# Swaps in an antibody Fv against a DUF1858 protein

The target is an archaeal DUF1858 domain-containing protein.

Target sequence: MITKESIIGDVLKKYPDSAEVMFKHGLHCIGCRVSAYESIENGCKVHGMDEKQVDALVKEINKSIRA

Starting Fv, with heavy (HC) and light (LC) chains each numbered sequentially: VH: QVQLVQSGAEVKKPGSSVKVSCKASGGTSNLYYIGWVRQAPGQGLEWVGSVFVLFSYANYARKFQGRVTITADKSSNIAYMELTSLRFEDTAVYYCAREGFDRPPPSSRKTYELEYVWGQGTTVTVSS VL: QSALTQPPSASGSPGQSVTISCTGTYNDVGDYNYVSWYQQHAGKVPKLMIFEVNRRASGVPDRFSGSKSGNTASLTVSGLQAEDEADYYCSSIVVKSYLEVFGGGTKLTVL

This is the structural model for those sequences.
């Protein structure tokens, strides 16, 4: 179960297909020096996403993991 | 382990174009960027641009916008940097560098580190 | 785009500590931007030493450390060794624009 506190690098290592979901939501720094140790919440914040956008991204990532 | 091998040296005339290739081998993932950094003789490092290989998403330094195109072929693991309307000041060594993750072994609980690897460089000389 | 400012040179004797500064603006160092440090020996390709301000790349000795305060990032090399003689470049990844900006470089001499 992925939360907004999950580390982007860890999520990508465990669930690489989530990269497409992150990219579609505007989290474009995936797989770089910026995302390795950054939480989903903080990564989204620096890209100007609000709390509702972060929640939507987390929900979609979890949906893609369960599929 | 990832290795990057770049195309050979080029000698070009002003106003022409150059296309440098960068082939990645030894990796297990297409979740990576290829960045392009140049170094003019006796000068420092200068970022040209990068591409996220999976989606061919490229960004360019403002200085090169309109003259550079960076592309990637994820099926061959080759990235390209094309620079047009060459000038004498474009004479430099052009490096590619890869940053990204490879998939951890299924039985491993280890978090592997960010891998960051440089190509050997491609010398581009612009002279009349 | 602004270049990051580094001193052109730095020096120290073996066993000493040396700090190299990297100064930008709020928009390229101070805000949520990520600073990296590269080492380049003469005639060699660069090597990533530090990323995310203070994280050591794989295989980098713990005598290399990084920090940031305001619009200035710093690389500290403690326990200076002859092999540390090289050029050092900082960079910042300007996250909002997905750009990387380099400093002018610092030549570190080990006396």
């Amino acid at each position: 179960m992925i939360t907004k506190e999950s580390i982007i690098g860890d999520v990508l290592k465990k669930y690489p297909d989530s990269a497409e979901v992150m990219f579609k939501h505007g989290l474009h720094c995936i797989g770089c020096r910026v995302s390795a140790y950054e939480s989903i919440e903080n990564g989204c914040k620096v890209h100007g996403m609000d709390e509702k956008q972060v929640d939507a991204l987390v929900k979609e990532i979890n949906k893609s993991i369960r599929a | 382990q990832v290795q990057l091998v770049q195309s050979g040296a080029e000698v070009k005339k002003p106003g022409s174009s150059v296309k440098v290739s960068c082939k990645a081998s030894g990796g297990t993932s297409n979740l990576y960027y290829i960045g392009w950094v140049r170094q003019a003789p006796g000068q420092g490092l200068e970022w040209v641009g990068s591409v996220f290989v999976l989606f061919s998403y490229a960004n360019y330094a403002r200085k090169f916008q309109g003259r550079v195109t960076i592309t990637a072929d994820k099926s061959s693991n080759i990235a390209y940097m094309e620079l047009t309307s060459l000038r004498f000041e474009d004479t430099a060594v052009y490096y590619c560098a890869r940053e990204g993750f490879d998939r951890p072994p299924p039985s491993s609980r280890k978090t592997y580190e960010l891998e960051y690897v440089w190509g050997q460089g491609t010398t581009v000389t612009v002279s009349s | 785009q602004s270049a990051l400012t580094q001193p052109p040179s730095a020096s120290g004797s073996p066993g000493q500590s040396v700090t190299i500064s990297c100064t930008g603006t709020y928009n390229d160092v101070g805000d949520y931007n990520y600073v990296s440090w590269y080492q380049q020996h003469a005639g060699k390709v660069p090597k990533l030493m530090i990323f995310e301000v203070n994280r050591r790349a794989s295989g980098v000795p713990d005598r290399f450390s990084g920090s940031k305060s305001g619009n200035t990032a710093s690389l500290t090399v403690s326990g200076l060794q002859a092999e540390d003689e090289a050029d050092y470049y900082c960079s910042s990844i300007v996250v909002k624009s997905y750009l990387e900006v380099f400093g002018g470089g610092t030549k570190l001499t080990v006396l």

All structures and binding changes below are computational predictions, not experimental observations.

## Around target Arg33 and its loop

The first mutant carries HC L31W, HC F101Y and LC Y34L, and is predicted to be strongly deleterious. In the starting baseline, HC Leu31 rests on target Pro16, HC Phe101 lies against target Gly9, and LC Tyr34 contacts target Val34 while hydrogen bonding to target Glu38. The mutant cannot be placed reliably, so crowding and loss of the LC tyrosine's hydroxyl are only possible causes.

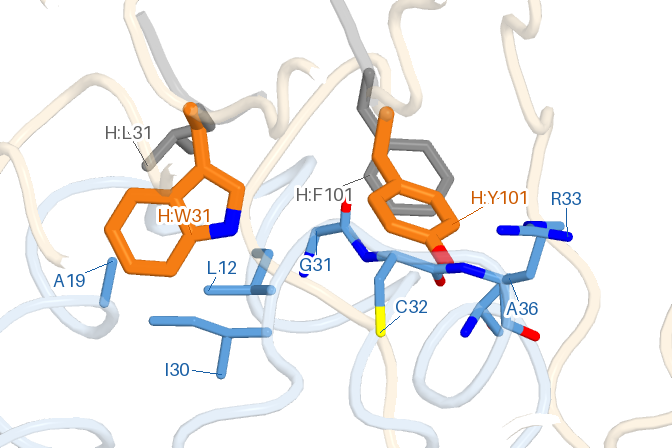
HC F101Y and L31W overlaid on the baseline pose near target Leu12, Ala19 and Ile30, with old side chains gray, new ones orange and target residues blue. Here and below, any dashes link polar atoms that lie close in one sampled model; the discussion ignores those that don't recur across predictions.

HC E99Y with LC Y34V and F51Y is expected to hurt badly. HC Glu99 forms a salt bridge with target Arg33 and hydrogen bonds to its backbone, while LC Phe51 touches target Arg33 and Tyr37. No dependable complex emerges. Plausibly, tyrosine cannot stand in for the acid, and valine also lacks the hydroxyl that LC Tyr34 offers target Glu38.

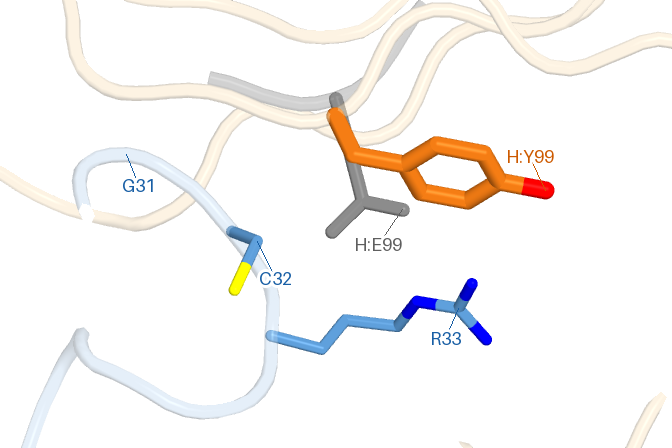
HC E99Y overlaid on the baseline pose beside target Gly31, Cys32 and Arg33.

Together, HC Y33W, HC T111I and LC V95A are predicted to be neutral, and the baseline stays. HC Tyr33 hydrogen bonds to the backbone of target His28; tryptophan bonds to that of target Ile30 instead. HC residue 111 remains peripheral, and the smaller LC Ala95 keeps target Val46 but loses Val34 and His47.

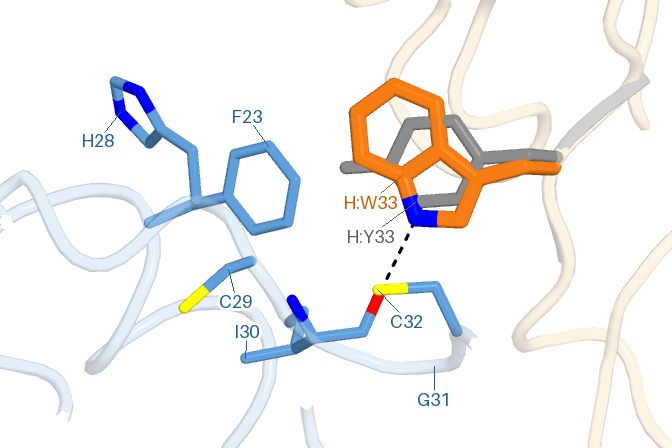
HC Y33W beside the target loop from His28 to Cys32.

The calculation disfavors HC F55V, HC G100T and LC Y98T. HC Val55 keeps target Phe23 but loses Glu20, and HC Thr100 finds no lasting partner. LC Tyr98 contacts target His28 and hydrogen bonds to target His47, whereas threonine meets target Cys29 and Cys32. The pose shifts, suggesting that the lost aromatic rings help position the Fv.

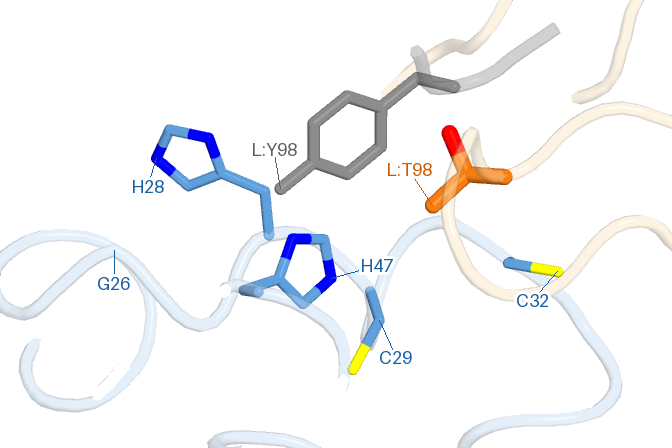
LC Y98T among target His28, Cys29, Cys32 and His47.

HC Y33N, LC R55M and LC K96R are expected to hurt. HC Asn33 only grazes the target loop, losing tyrosine's backbone hydrogen bond and its packing from target Ile30 to Cys32, probably for lack of reach. LC Met55 gives up target Tyr37. LC Arg96 gains target His47, which evidently does not offset the rest.

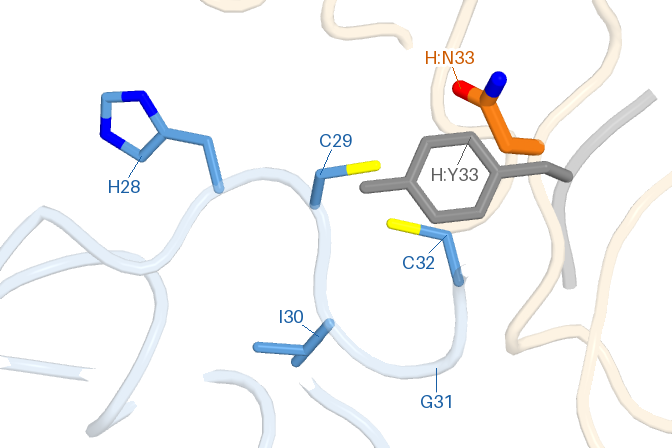
HC Y33N beside target His28 through Cys32.

The combination of HC G100Y, LC I93Y and LC V95Y is predicted to be deleterious. LC Ile93 sits against target Arg33 and Val34, and LC Val95 against target Val34, Val46 and His47; HC Gly100 has no persistent contact. The new arrangement is uncertain, but tyrosines may overfill spaces suited to compact side chains.

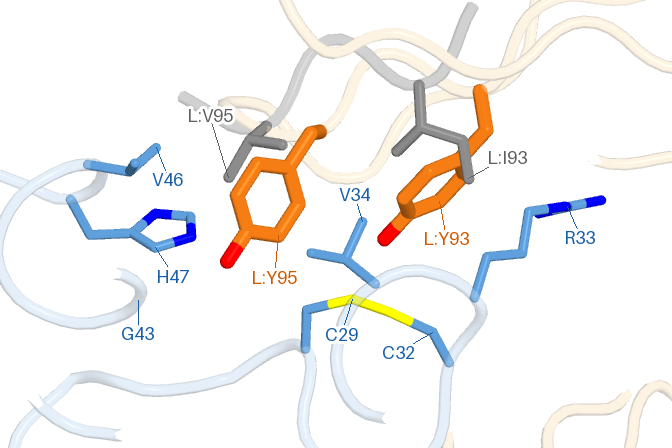
LC V95Y and I93Y near target Arg33, Val34, Val46 and His47.

HC F52W, HC E99A and LC Y98R are heavily disfavored by the calculation. The baseline residues contact target Ile30, Arg33 and the His28/His47 pair, respectively, and their replacements cannot be positioned with confidence. Losing the HC Glu99 salt bridge is again a likely contributor, though the swaps are not tested separately.

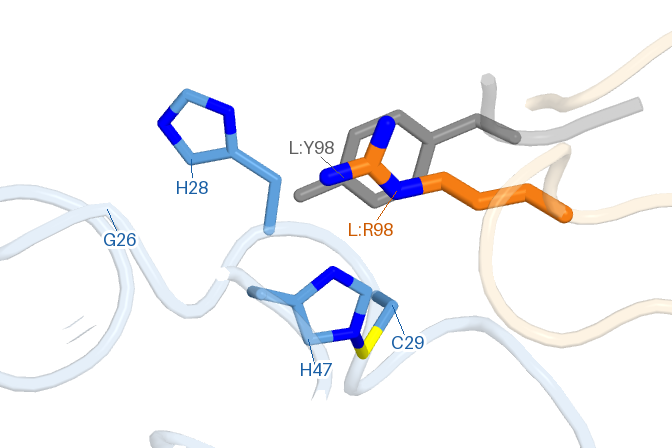
LC Y98R near target His28, Cys29 and His47.

## The target helices from Gly9 to Phe23

A large deleterious effect is predicted for HC F55L, G100M and Y116F. In the baseline, HC Phe55 lies over target Glu20 and Phe23, HC Tyr116 flanks target Arg33, and HC Gly100 has no regular partner. Without a trustworthy mutant pose, the contacts cannot show which swap matters.

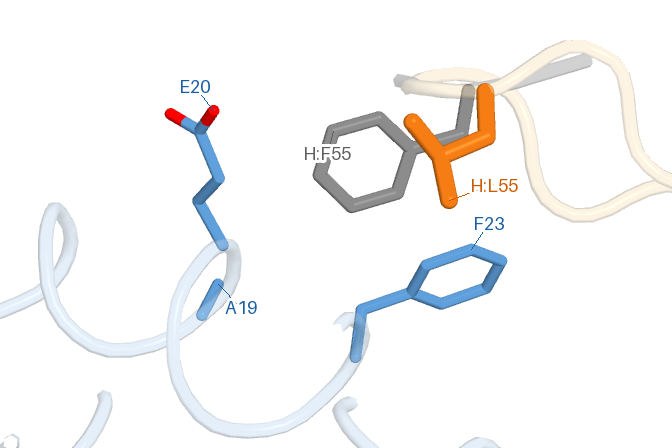
HC F55L overlaid on the baseline pose by target Ala19, Glu20 and Phe23.

HC L31M, F55D and R103S are expected to hurt severely. HC Leu31 contacts target Pro16, and HC Arg103 only skims target Lys13 and Pro16. The mutant's placement is unresolved, but aspartate at HC 55 would remove aromatic packing and could repel target Glu20.

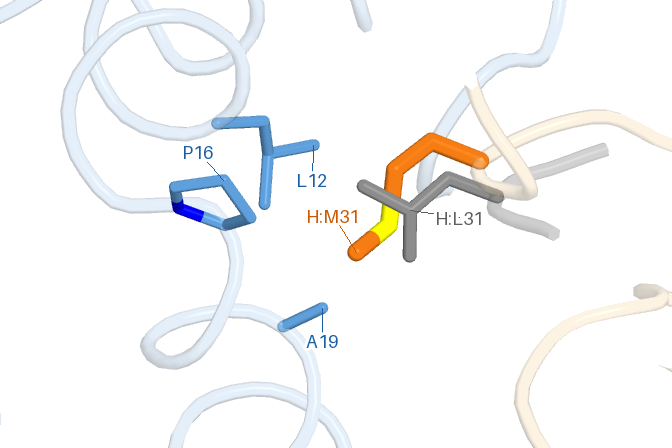
HC L31M near target Leu12, Pro16 and Ala19.

HC F52L, HC Y112W and LC K96R are expected to help greatly, and this mutant becomes the baseline. HC Tyr112 contacts only target Lys13. Tryptophan, with its broader ring and an NH donor, also covers target Gly9, Ala36 and Tyr37 and hydrogen bonds to target Asp10. HC residue 52 moves from target Ile30 to Phe23, HC Leu31 trades target Pro16 for Ala19 and Ile30, and LC Arg96 again reaches target His47. The tryptophan is an appealing explanation, but the gain belongs to the set.

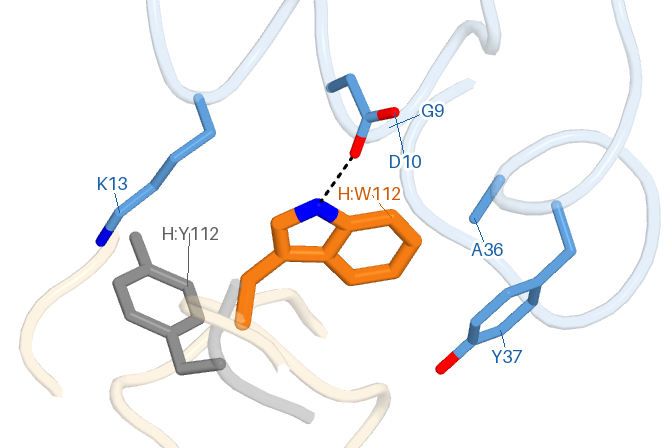
HC Y112W among target Gly9, Asp10, Lys13, Ala36 and Tyr37.

The reversal HC L52F, joined by LC Y32A and S91A, is disfavored by the calculation. HC Phe52 adds target Ile30 to its Phe23 contact, but HC Leu31 loses that isoleucine. LC Ala32 gives up most of tyrosine's contact with target Lys45 and Val46, and LC Ala91 loses a faint touch on target Arg33. The cost could come from either chain.

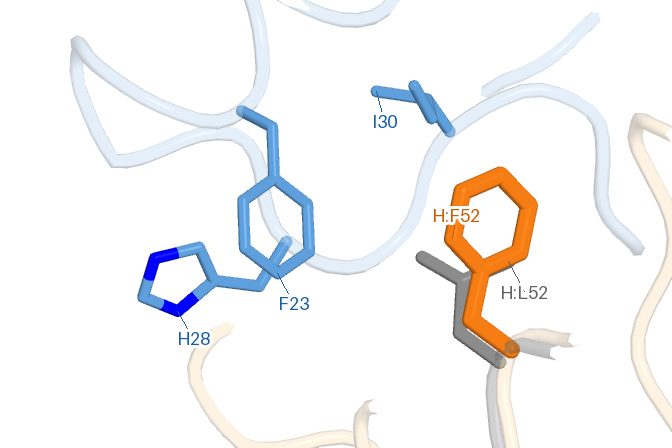
HC L52F beside target Phe23, His28 and Ile30.

## The target loop from His28 to Glu38

HC Y33W returns with LC V35I and A57M; the mutant is predicted to be beneficial and becomes the baseline. HC Trp33 keeps the backbone hydrogen bond to target Ile30 but drops tyrosine's bond to target His28 and its contacts with Cys29 and Cys32. Neither LC swap makes lasting contact. Elsewhere, HC Leu31, HC Phe101 and LC Val95 gain target Gly31, Cys32 and Cys29, respectively, while HC Trp112 loses target Asp10 and Tyr37. The earlier HC Y33W mutant is neutral, so the benefit may depend on context or on the LC swaps.

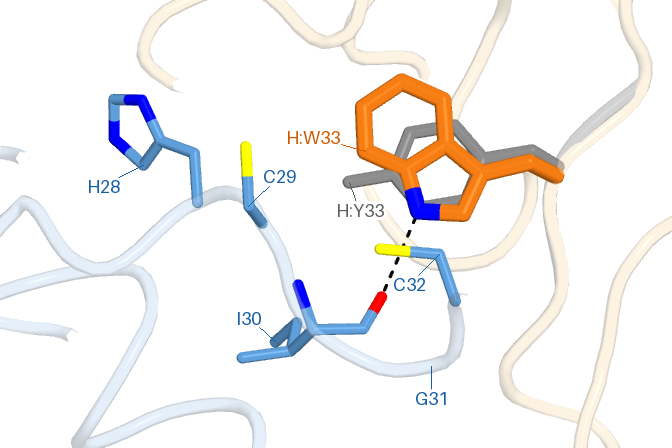
HC Y33W alongside target His28, Cys29, Ile30 and Cys32.

HC G100A, HC K110T and LC R55K are expected to make little difference and are not kept. HC residue 100 still just brushes target Gly31, and HC residue 110 remains unengaged. LC Lys55 meets target Tyr37 as arginine does, suggesting that either long, basic side chain can serve.

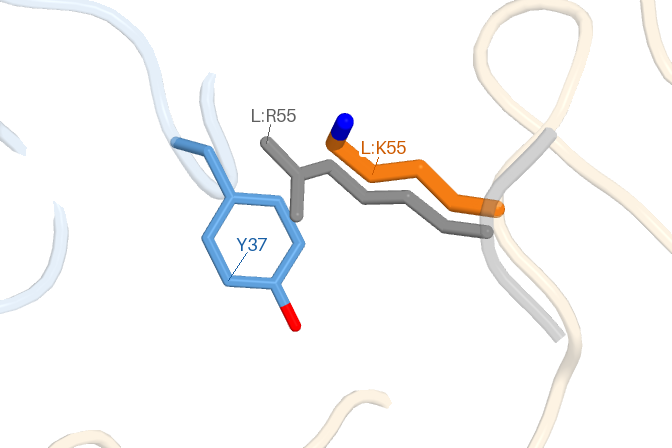
LC R55K next to target Tyr37.

For HC L52P, HC E99D and LC Y34F, the prediction is strongly deleterious. HC Asp99 preserves the salt bridge and backbone hydrogen bond to target Arg33, so the visible losses lie elsewhere. HC Pro52 leaves target Phe23 and Ile30, and HC Leu31 loses target Ala19, Ile30 and Gly31, perhaps because proline reshapes the neighboring loop. LC Phe34 keeps target Val34 but has no hydroxyl for target Glu38.

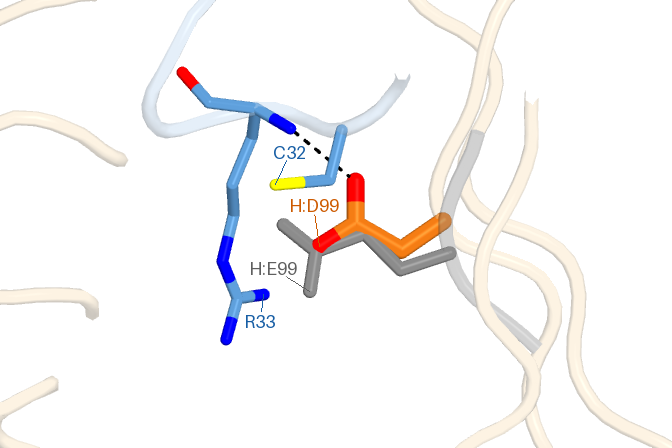
HC E99D beside target Cys32 and Arg33.

## The flanks at target Phe23 and Tyr37

HC F55N, HC Y57R and LC F51Y are sharply disfavored by the calculation. HC Asn55 hardly reaches the helix where phenylalanine covers target Ala19, Glu20 and Phe23. HC Arg57 retains target Phe23 but loses the packing and hydrogen bond with target His28. LC Tyr51 adds a hydrogen bond to target Tyr37, apparently too little to make up for the missing HC rings.

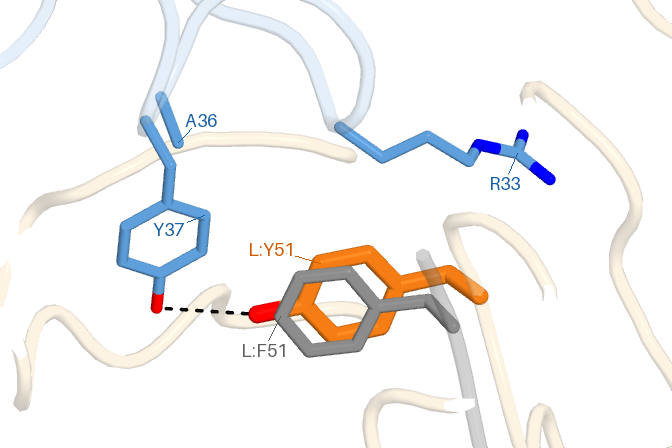
LC F51Y near target Arg33, Ala36 and Tyr37.

HC E115G, LC I93L and LC S97P are favored by the calculation and carried into the baseline. LC Leu93 contacts target Arg33 and Val34 just as isoleucine does, and the other swapped positions have no stable target partner. HC Trp112 regains target Asp10 and Tyr37, and HC Phe101 trades target Cys32 for Leu12. However, HC Leu52 loses target Ile30 and LC Tyr34 its bond to target Glu38. The contacts give no clear explanation; glycine and proline may act through loop shape.

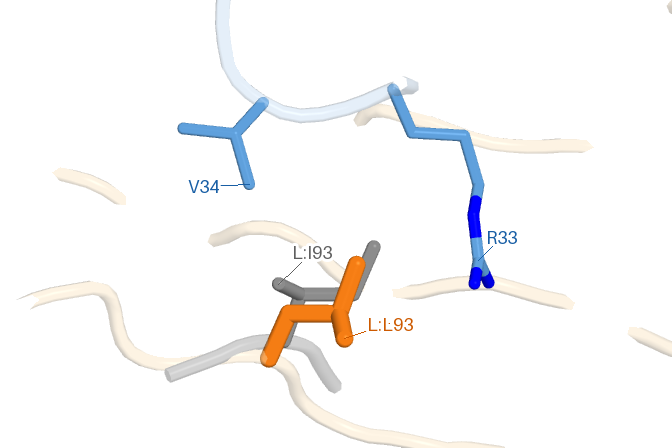
LC I93L beside target Arg33 and Val34.

HC L52I, HC F55L and LC Y32M are expected to hurt substantially. In the baseline, HC Leu52 and Phe55 share target Phe23, and LC Tyr32 leans on target Val46. The mutant yields no reliable geometry. All the replacements are hydrophobic, so shape probably matters as well as hydrophobicity.

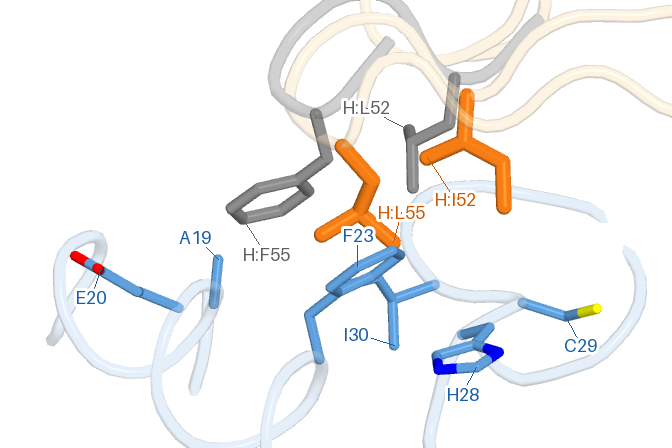
HC F55L and L52I overlaid on the baseline pose near target Ala19, Glu20, Phe23 and Ile30.

The mutant with HC F55L, Y57I and F101W is predicted to be highly deleterious. HC Leu55 keeps phenylalanine's partners, but HC Ile57 loses target His28. HC Trp101 leaves target Gly9 and Leu12 for Arg33, Ala36 and Tyr37, and hydrogen bonds to the backbone of target Cys32. Meanwhile, HC Leu31, Leu52 and Trp112 lose target Ala19, Phe23 and Ala36, respectively, so the new contacts may come at the expense of established ones.

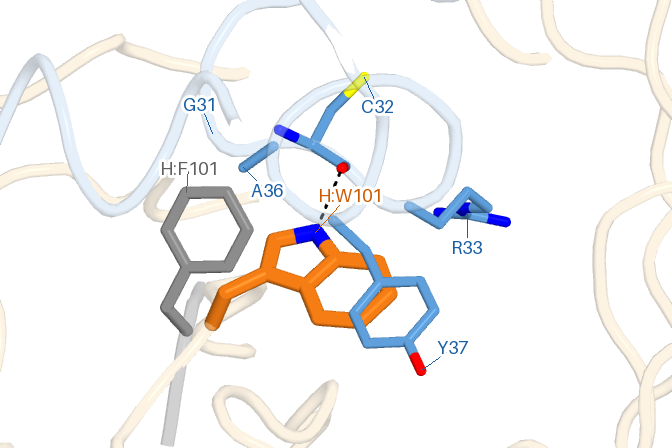
HC F101W near target Cys32, Arg33, Ala36 and Tyr37, with the baseline binder overlaid on the mutant's pose.

## The whole interface

The best design is the baseline reached with HC E115G, LC I93L and LC S97P. It also carries HC Y33W, F52L and Y112W and LC V35I, A57M and K96R, and the calculation strongly favors it over the start.

Final sequence: VH: QVQLVQSGAEVKKPGSSVKVSCKASGGTSNLYWIGWVRQAPGQGLEWVGSVLVLFSYANYARKFQGRVTITADKSSNIAYMELTSLRFEDTAVYYCAREGFDRPPPSSRKTWELGYVWGQGTTVTVSS VL: QSALTQPPSASGSPGQSVTISCTGTYNDVGDYNYISWYQQHAGKVPKLMIFEVNRRMSGVPDRFSGSKSGNTASLTVSGLQAEDEADYYCSSLVVRPYLEVFGGGTKLTVL

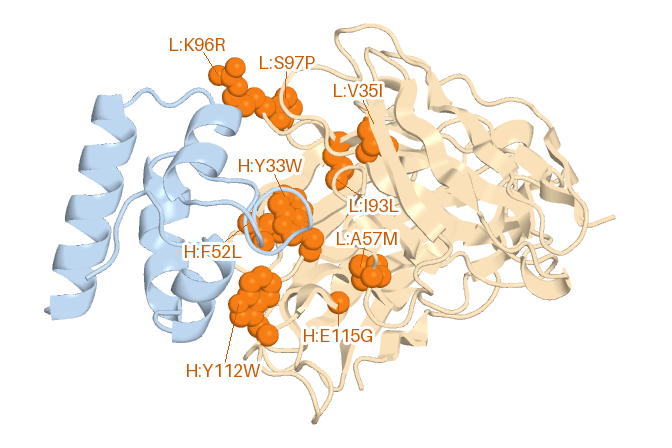
The final complex, with the target pale blue, the binder pale orange and side chains that differ from the start as orange spheres.

The predictions favor a binder that surrounds target Arg33 with acids at HC 99 and LC 100, hydroxyls from LC Ser36 and Tyr38, and packing from HC Leu114, HC Tyr116 and LC Phe51. Around target Phe23, they favor leucine at HC 52 with aromatic rings at HC 55 and 57. Tryptophan suits HC 112, where it spans target Lys13 and Tyr37, and HC 33, where it bonds to the backbone of target Ile30. Aliphatic residues at LC 93 and 95 cover target Val34, alongside tyrosines retained at LC 32, 34 and 98.

The calculation disfavors mutants that remove the HC 99 charge, replace the rings at HC 33, 55 or 57 with nonaromatic groups, put proline at HC 52, or place tyrosines at LC 93 and 95. Since the swaps always come in groups, each preference is an inference from combinations.